# Mutational analysis of a minibinder against a formylmethanofuran dehydrogenase subunit E domain-containing protein

The target is a formylmethanofuran dehydrogenase subunit E domain-containing protein from an Armatimonadota bacterium.

Target sequence: MKEFTDLDFAKSYHGHLGPFLVIGIKMGNRAIRELKPESCFQLQATVHCPENPPPSCVIDGIQLSSGCTMGKGNIAHSPTSGEVKAVFTNKNTGQSVEIELKDEFLHKATEVLKSAGEEEASMLCWNSADDDMFIVQHLPNTCRTQ

Starting minibinder sequence: VSLSEIVRFVLEQLLRMLERQDDARPSREMRRRMRSFERILEKLAERSGGDRRARLNRIAARLADVRKNFSARDLRDFKDELRRVIAAM

This is the structural model for those sequences.
Amino acid sequence: MKEFTDLDFAKSYHGHLGPFLVIGIKMGNRAIRELKPESCFQLQATVHCPENPPPSCVIDGIQLSSGCTMGKGNIAHSPTSGEVKAVFTNKNTGQSVEIELKDEFLHKATEVLKSAGEEEASMLCWNSADDDMFIVQHLPNTCRTQ
Amino acid sequence: VSLSEIVRFVLEQLLRMLERQDDARPSREMRRRMRSFERILEKLAERSGGDRRARLNRIAARLADVRKNFSARDLRDFKDELRRVIAAM
Repeated sequence: MKEFTDLDFAKSYHGHLGPFLVIGIKMGNRAIRELKPESCFQLQATVHCPENPPPSCVIDGIQLSSGCTMGKGNIAHSPTSGEVKAVFTNKNTGQSVEIELKDEFLHKATEVLKSAGEEEASMLCWNSADDDMFIVQHLPNTCRTQ
Repeated sequence: VSLSEIVRFVLEQLLRMLERQDDARPSREMRRRMRSFERILEKLAERSGGDRRARLNRIAARLADVRKNFSARDLRDFKDELRRVIAAM
């Protein structure tokens, strides 16, 4: 699978360019790098995020990049009080990865949003290094084959 | 979070981006990213006074010059300046 990089399409799809939309795109792109699916039909995602915007906009970003969508039934939402993370599974290999937004990054990005504006904060998130943004953990395989 | 900490964070992300773009003339996408940081720095300067405002506007202007009149030497000199500014904060 190719990574999603078309932010103009993302903006058109979502209605505006926001930092959580961009964070979600990067989470799905990271999952593709880690799990190496042949197609989006091999992926499943559970998104842990608040119920309401702005943070819930991460779901739209994940849908765009990972191809895990409500219509395909391969994405689920698990509401949180503030945490933003997602668990992706490659159904072919049984491998899972958890990608969690770092609280420290979120606080600083929120301050950029207040100080510079929404588009500027979105582009900061897009341009930031993944390792500054995310904690990535490969999870134990729960599928027993051998 | 102080405005100084926000500025340091932004400069760190800018430097890390520029370190990924070594020696070659920047692509159209890289120039868009550079312009995005120029806007961020200008907005932060608007909220700043005195020496911080002047410094941020100078950094934004230097980044714009590297973007418009690219040379590998100017990029290296700019990255070195960013390292010194960040270390002093």

All structures and outcomes described here are computational predictions, and none has been measured experimentally.

## 1. Candidate E29I/K43M

With E29I/K43M, the modelled interaction becomes much weaker than that of the starting design, which remains the parent. Both mutations lie in the binder's second helix, where Glu29 only grazes the target's Trp126 and Lys43 rests against its Ala116. Exchanging these charged side chains for hydrophobic ones leaves no reliably placed complex, so there are no new contacts from which to assign a cause.

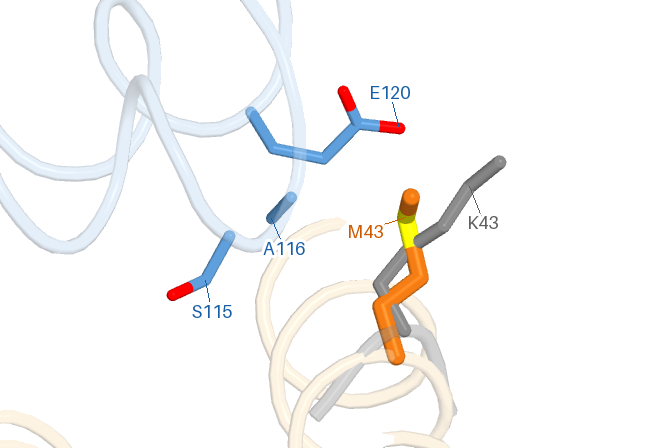
Close-up of K43M with target residues Ser115, Ala116 and Glu120, showing, as in all close-ups, the old side chain in gray, the new one in orange and the target in blue. In every panel, a dashed line is a polar contact in that particular model; only those that persist from model to model count as bonds in the text.

## 2. Candidate K43N/L44E

K43N/L44E greatly weakens the modelled interaction and is discarded. In the binder, Asn43 keeps the lysine's contact with target Ala116, and Glu44 forms a hydrogen bond to target Ser115, which the leucine only brushed. Binder Phe9, however, loses its packing against target Val112. The new bond may not repay the cost of putting a carboxylate in place of a hydrophobic side chain, although the loss of the lysine could also contribute.

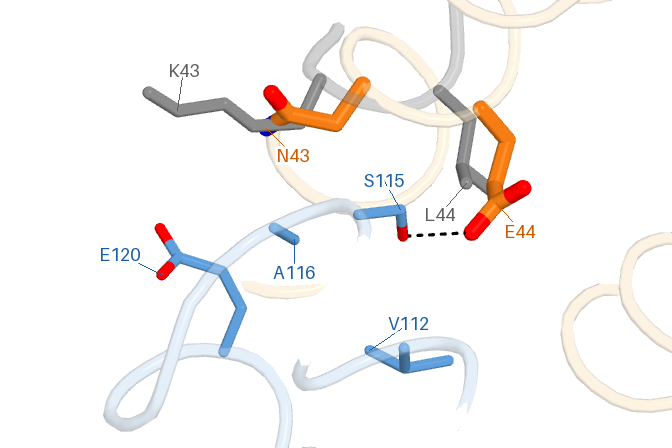
Close-up of K43N/L44E with target residues Val112, Ser115, Ala116 and Glu120.

## 3. Candidate R20N/E29R

The modelled interaction is essentially unchanged by R20N/E29R, and the parent stands. Arg20, in the binder's first helix, donates a hydrogen bond to the backbone of target Asn127, whereas neither Asn20 nor Arg29 holds a steady contact. Binder Arg33 now bonds to that backbone, and binder Ile6 and Leu44 gain packing against target Val112 and Ser115, respectively. The Arg20 bond therefore appears replaceable.

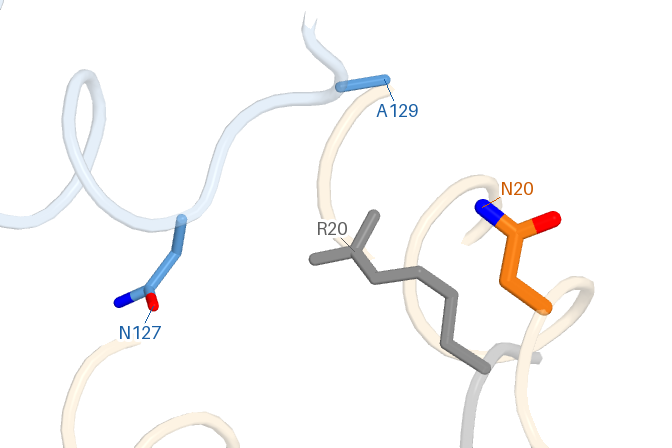
Close-up of R20N with target residues Asn127 and Ala129.

## 4. Candidate R16Y/I40V

R16Y/I40V gives a weaker modelled interaction and is not retained. Arg16, in the binder's first helix, forms a salt bridge with target Asp132; the neutral tyrosine cannot, and lies against target Ser128 and Ala129 instead. In the second helix, shortening Ile40 to valine preserves the contact with target Glu120 but gives up the one with Leu124. Binder Val1 also leaves target Glu111. The lost charge pair and the reduced hydrophobic packing are both plausible causes.

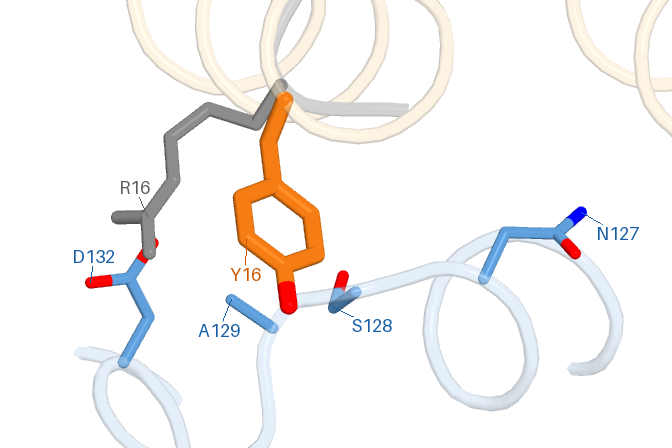
Close-up of R16Y with target residues Asn127, Ser128, Ala129 and Asp132.

## 5. Candidate Q13S/K43V

Under Q13S/K43V, the modelled interaction weakens sharply, and the parent is kept. Gln13, in the binder's first helix, packs against target Leu124 and Ser128 while hydrogen bonding to Ser128 and Asp132. Serine is probably too short to span these partners, and valine removes the long, charged side chain that meets target Ala116. The candidate has no dependable binding pose, so the two effects cannot be separated.

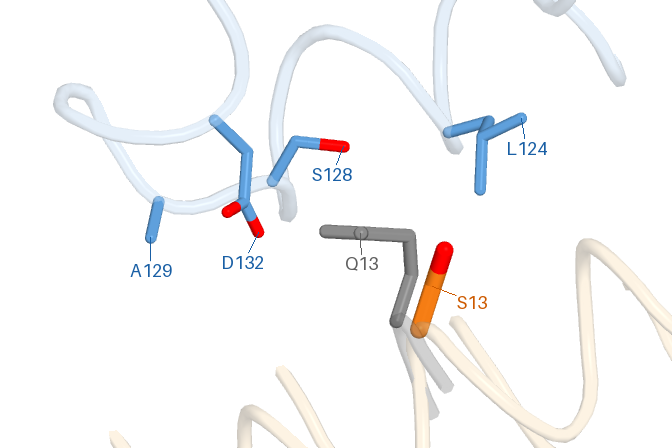
Close-up of Q13S with target residues Leu124, Ser128, Ala129 and Asp132.

## 6. Candidate L3M/I6V

L3M/I6V makes the modelled interaction stronger, and this candidate becomes the parent. Both positions lie near the start of the binder's first helix. Met3 lightly touches target Ser115, where Leu3 had no steady partner, and Val6 maintains the isoleucine's packing against target Glu111. Binder Arg47 also gains a hydrogen bond to the backbone of target Lys114. Less bulk at position 6 may help the helices fit together, though the methionine could share the credit.

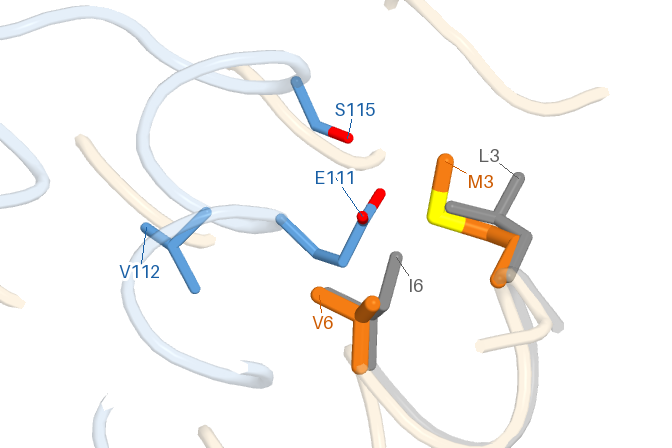
Close-up of L3M/I6V with target residues Glu111, Val112 and Ser115.

## 7. Candidate V6A/F37Y

The modelled interaction grows stronger with V6A/F37Y, and both mutations pass into the new parent. Although smaller than valine, binder Ala6 contacts target Val112 as well as Glu111. Binder Met3 now packs against target Ser115 and binder Val10 against target Val112, which suggests that the first helix sits closer. Binder Glu5 also comes near the like-charged target Glu111.

In the second helix, Tyr37 keeps the phenylalanine's contact with target Leu124 but not with Asn127. Binder Arg33 loses its hydrogen bond to that asparagine, and binder Gln13 loses packing on target Ser128 and a bond to the Ala129 backbone. The gains around position 6 seem to outweigh these losses.

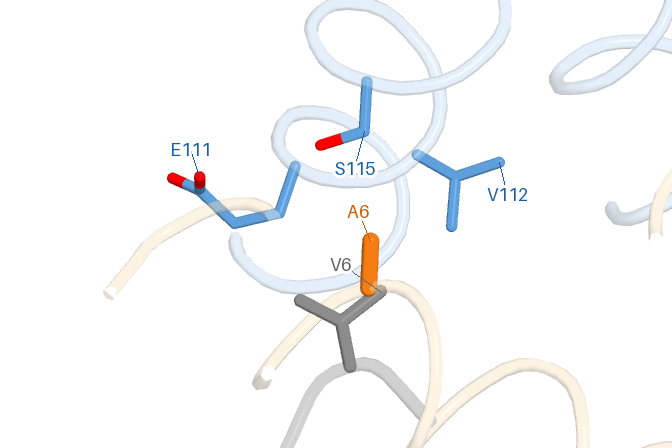
Close-up of V6A with target residues Glu111, Val112 and Ser115.

## 8. Candidate A6I

A6I alone leaves the modelled interaction far weaker, so the parent keeps alanine. Binder Ile6 touches the same target residues, Glu111 and Val112, but binder Met3 and Val10 lose their packing on target Ser115 and Val112. New contacts from binder Phe9 to target Val112, and from binder Arg20 to target Asn127 and Ala129, do not compensate. The branched side chain probably acts as a wedge that holds this end of the helix away from the target.

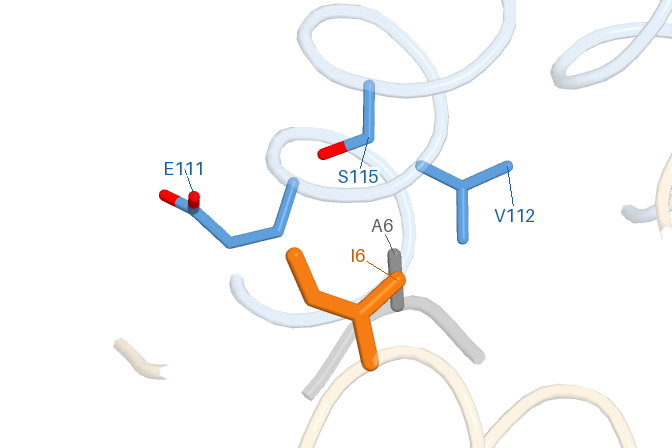
Close-up of A6I with target residues Glu111, Val112 and Ser115.

## 9. Candidate R55E

R55E has no appreciable effect on the modelled interaction and is not carried forward. Position 55 lies in the binder's third helix, and neither side chain makes a lasting contact with the target, which presumably explains why a charge reversal is tolerated.

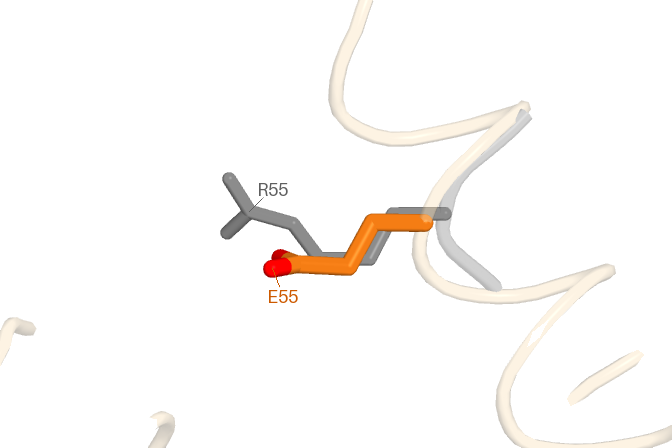
Close-up of R55E, with no target residue near enough to be drawn.

## 10. Candidate Q13L/L14K

A much weaker modelled interaction follows from Q13L/L14K, leaving the parent in place. Leucine cannot make the hydrogen bonds that binder Gln13 forms with target Ser128 and Asp132. Binder Leu14 has no steady target contact, but a charge there might disturb the binder's own packing. Both explanations are tentative, because the complex cannot be placed with confidence.

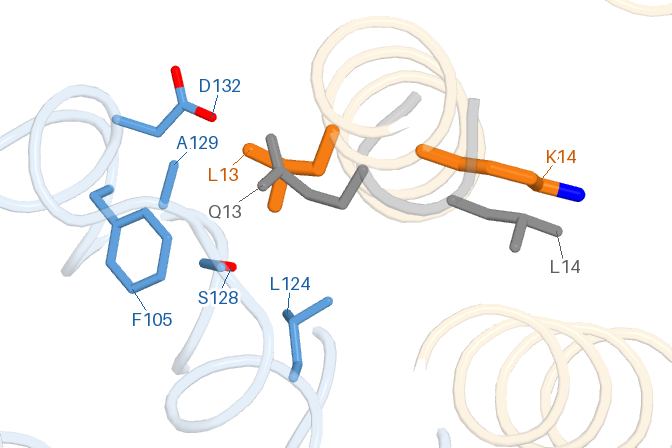
Close-up of Q13L/L14K with target residues Phe105, Leu124, Ser128, Ala129 and Asp132.

## 11. Candidate A6I/A88S

A6I/A88S weakens the modelled interaction and is set aside. Binder Ile6 here packs only against target Glu111, and binder Met3 and Val10 again lose their hold on the target, consistent with crowding at position 6. Residue 88, in the binder's fourth helix, makes no steady target contact as alanine or serine. The contacts do not explain why the decline is smaller than with A6I alone.

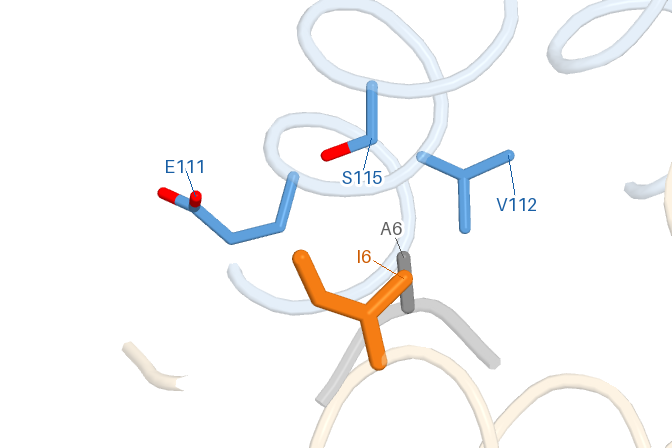
Close-up of A6I with target residues Glu111, Val112 and Ser115.

## 12. Candidate E5D/R47E

With E5D/R47E, the modelled interaction is weaker than the parent's, and neither mutation is kept. Binder Asp5 remains close to target Glu111, so the like-charge pairing persists. The larger structural change is in the binder's second helix, where Arg47 packs against target Ala116 and donates hydrogen bonds to the backbone of Ser115 and Ala116. These residues end a target helix, where free carbonyls typically suit a positively charged donor. Glutamate cannot serve that role and only skims Ser115, making R47E the likelier cause.

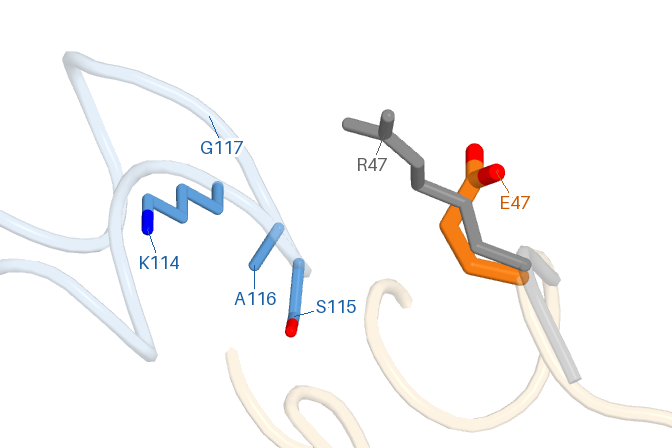
Close-up of R47E with target residues Lys114, Ser115, Ala116 and Gly117.

## 13. Candidate Y37F

Y37F leaves the modelled interaction about level, and the parent retains tyrosine. Binder Phe37 packs against target Asn127 as well as Leu124. Binder Gln13 recovers its contacts with target Ser128 and the Ala129 backbone, and binder Arg33 bonds to the target's Asn127 backbone, all without net benefit. Either aromatic ring evidently serves, which points to V6A as the source of the gain in candidate 7.

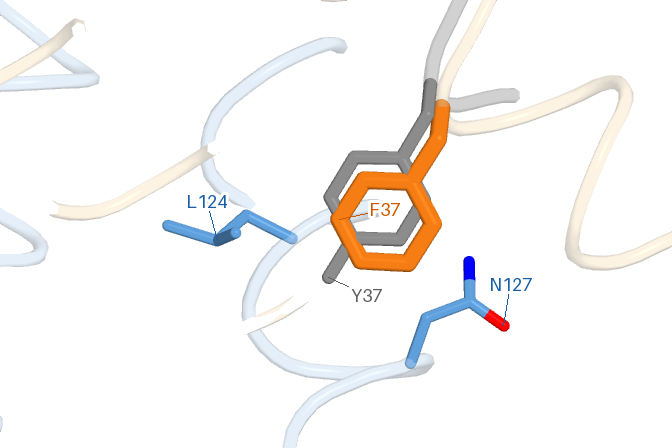
Close-up of Y37F with target residues Leu124 and Asn127.

## 14. Candidate V1S

The modelled interaction strengthens with V1S, which is adopted into the parent. Neither the parent's valine nor the serine at the binder's N-terminus contacts the target steadily, so the contacts do not account for the result. A small polar residue may simply suit this exposed chain end better.

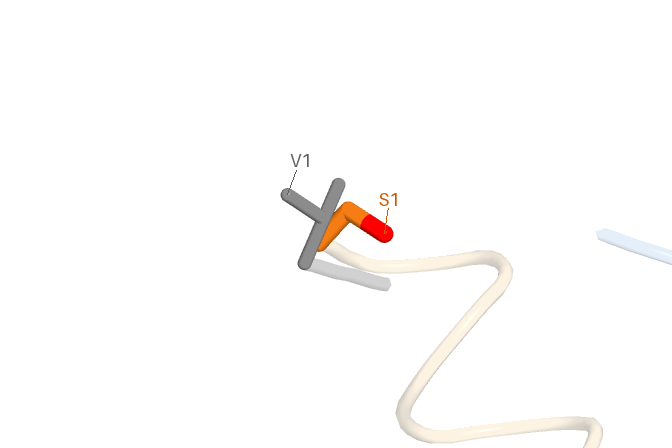
Close-up of V1S, with no target residue near enough to be drawn.

## 15. Candidate A6S/R47E

A6S/R47E substantially weakens the modelled interaction and is rejected. Binder Ser6 still packs against target Val112 and adds hydrogen bonds to Ser115 and to the backbone of Glu111 and Val112. Binder Glu47, however, again forfeits the arginine's bonds to the target's Ser115 and Ala116 backbone. The serine's bonds fail to offset this, and burying a hydroxyl in so tight a space may carry its own cost, although that effect is not isolated.

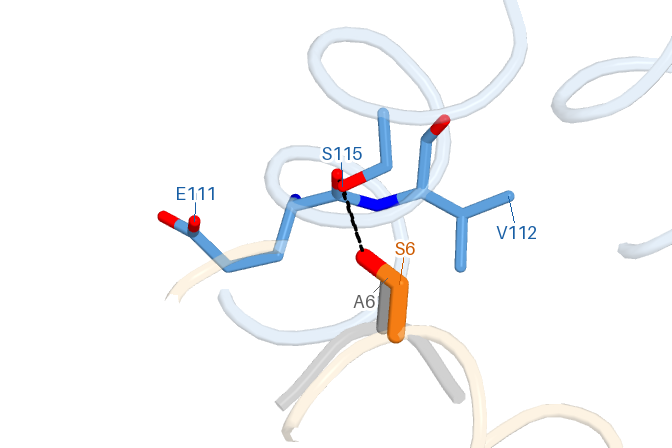
Close-up of A6S with target residues Glu111, Val112 and Ser115.

## 16. Candidate Q13L/M89Q

Q13L/M89Q yields a weaker modelled interaction, so the parent is unchanged. Binder Leu13 packs against target Phe105, Leu124 and Asp132, and binder Val10 gains contact with Leu124, but the glutamine's hydrogen bonds to target Ser128 and Asp132 disappear. Since the binder's terminal residue 89 has no steady contact in either form, the likely lesson is that hydrophobic packing cannot replace those bonds. The pose survives here, suggesting that L14K contributed to the larger loss in candidate 10.

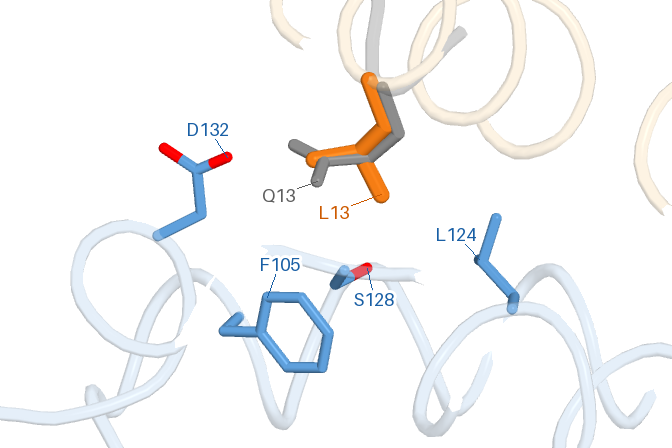
Close-up of Q13L with target residues Phe105, Leu124, Ser128 and Asp132.

## 17. Candidate A6V/R33Q

The modelled interaction gets weaker with A6V/R33Q, and the candidate is dropped. Gln33, in the binder's second helix, packs against target Asn127 as the arginine does. Binder Val6 likewise keeps target Glu111 and Val112, but binder Met3, Glu5 and Val10 lose their packing, while Phe9 and Arg20 gain contacts. This closely resembles the rearrangement with A6I and implicates bulk at position 6, without excluding a cost from R33Q.

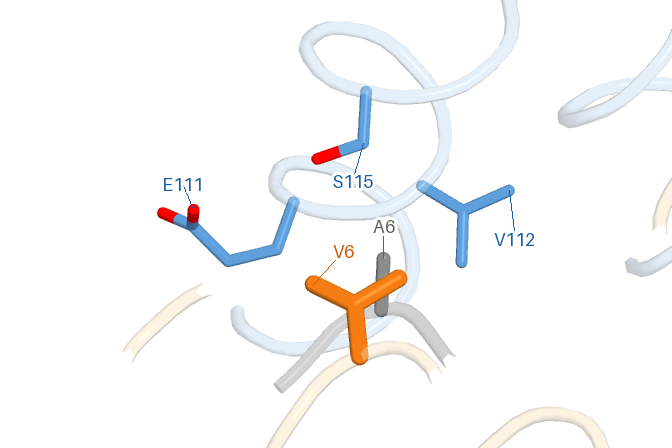
Close-up of A6V with target residues Glu111, Val112 and Ser115.

## 18. Candidate R16K/R47V

R16K/R47V weakens the modelled interaction and does not replace the parent. Binder Lys16 preserves the salt bridge with target Asp132 but not the arginine's packing, and binder Gln13 loses its hydrogen bond to the same aspartate. Binder Val47 has no side-chain donor for the target's Ser115 and Ala116 backbone and makes only glancing contact with Ser115. Both polar sites are diminished, so either mutation may be responsible.

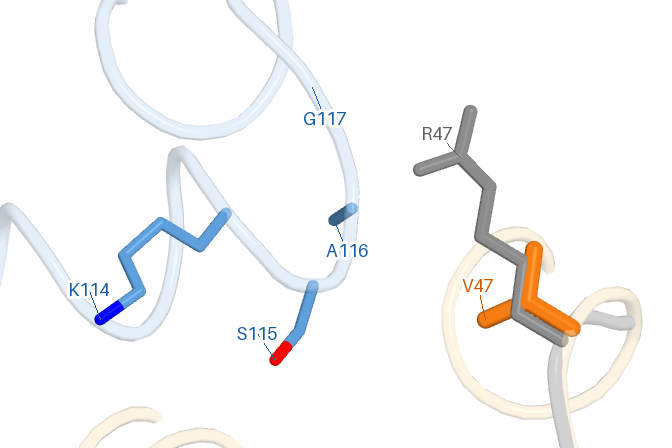
Close-up of R16K/R47V at binder position 47, with target residues Lys114, Ser115, Ala116 and Gly117.

## The final design and the target's requirements

The best design is candidate 14, which carries V1S/L3M/I6A/F37Y relative to the start. Its modelled interaction is much stronger than that of the starting design, and its interface is predicted with confidence.

Final minibinder sequence: SSMSEAVRFVLEQLLRMLERQDDARPSREMRRRMRSYERILEKLAERSGGDRRARLNRIAARLADVRKNFSARDLRDFKDELRRVIAAM

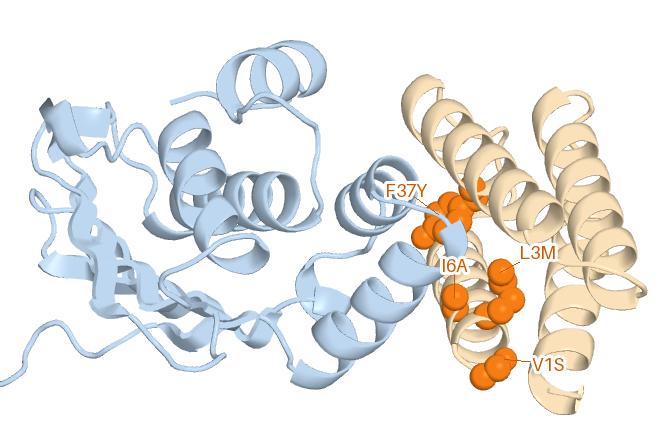
The whole final complex, with the target in pale blue, the binder in pale orange and the side chains that differ from the start as orange spheres.

The predictions favor a binder whose first two helices lie closely against the target. The clearest requirement is a small residue at binder position 6, with alanine preferred opposite target Glu111 and Val112. It appears to let binder Met3 reach target Ser115 and binder Val10 reach target Val112. Nearby, binder Ser2 hydrogen bonds to target Glu111 and Ser115, and serine is favored over valine at position 1.

Hydrophobic packing centers on target Leu124, which is covered by binder Phe9, Ile40 and either phenylalanine or tyrosine at position 37. Binder Phe9 also meets target Phe105 and Lys108, the latter paired with binder Glu12, while binder Lys43 and Leu44 lie against target Ala116. Long polar side chains are favored on either side of this patch: binder Gln13 for target Ser128 and Asp132, binder Arg16 for Asp132, and binder Arg47 for the target backbone at Ser115 and Ala116.

The predictions argue against branched side chains at binder position 6 and, on the evidence of paired mutations only, against replacing Gln13, Arg16, Lys43 or Arg47, shortening Ile40, or introducing charge at positions 14 and 44. Binder positions 20, 29 and 55 appear more permissive. Added contacts do not in themselves bring a stronger modelled interaction; the favored design keeps its polar anchors while leaving the helices room to pack closely.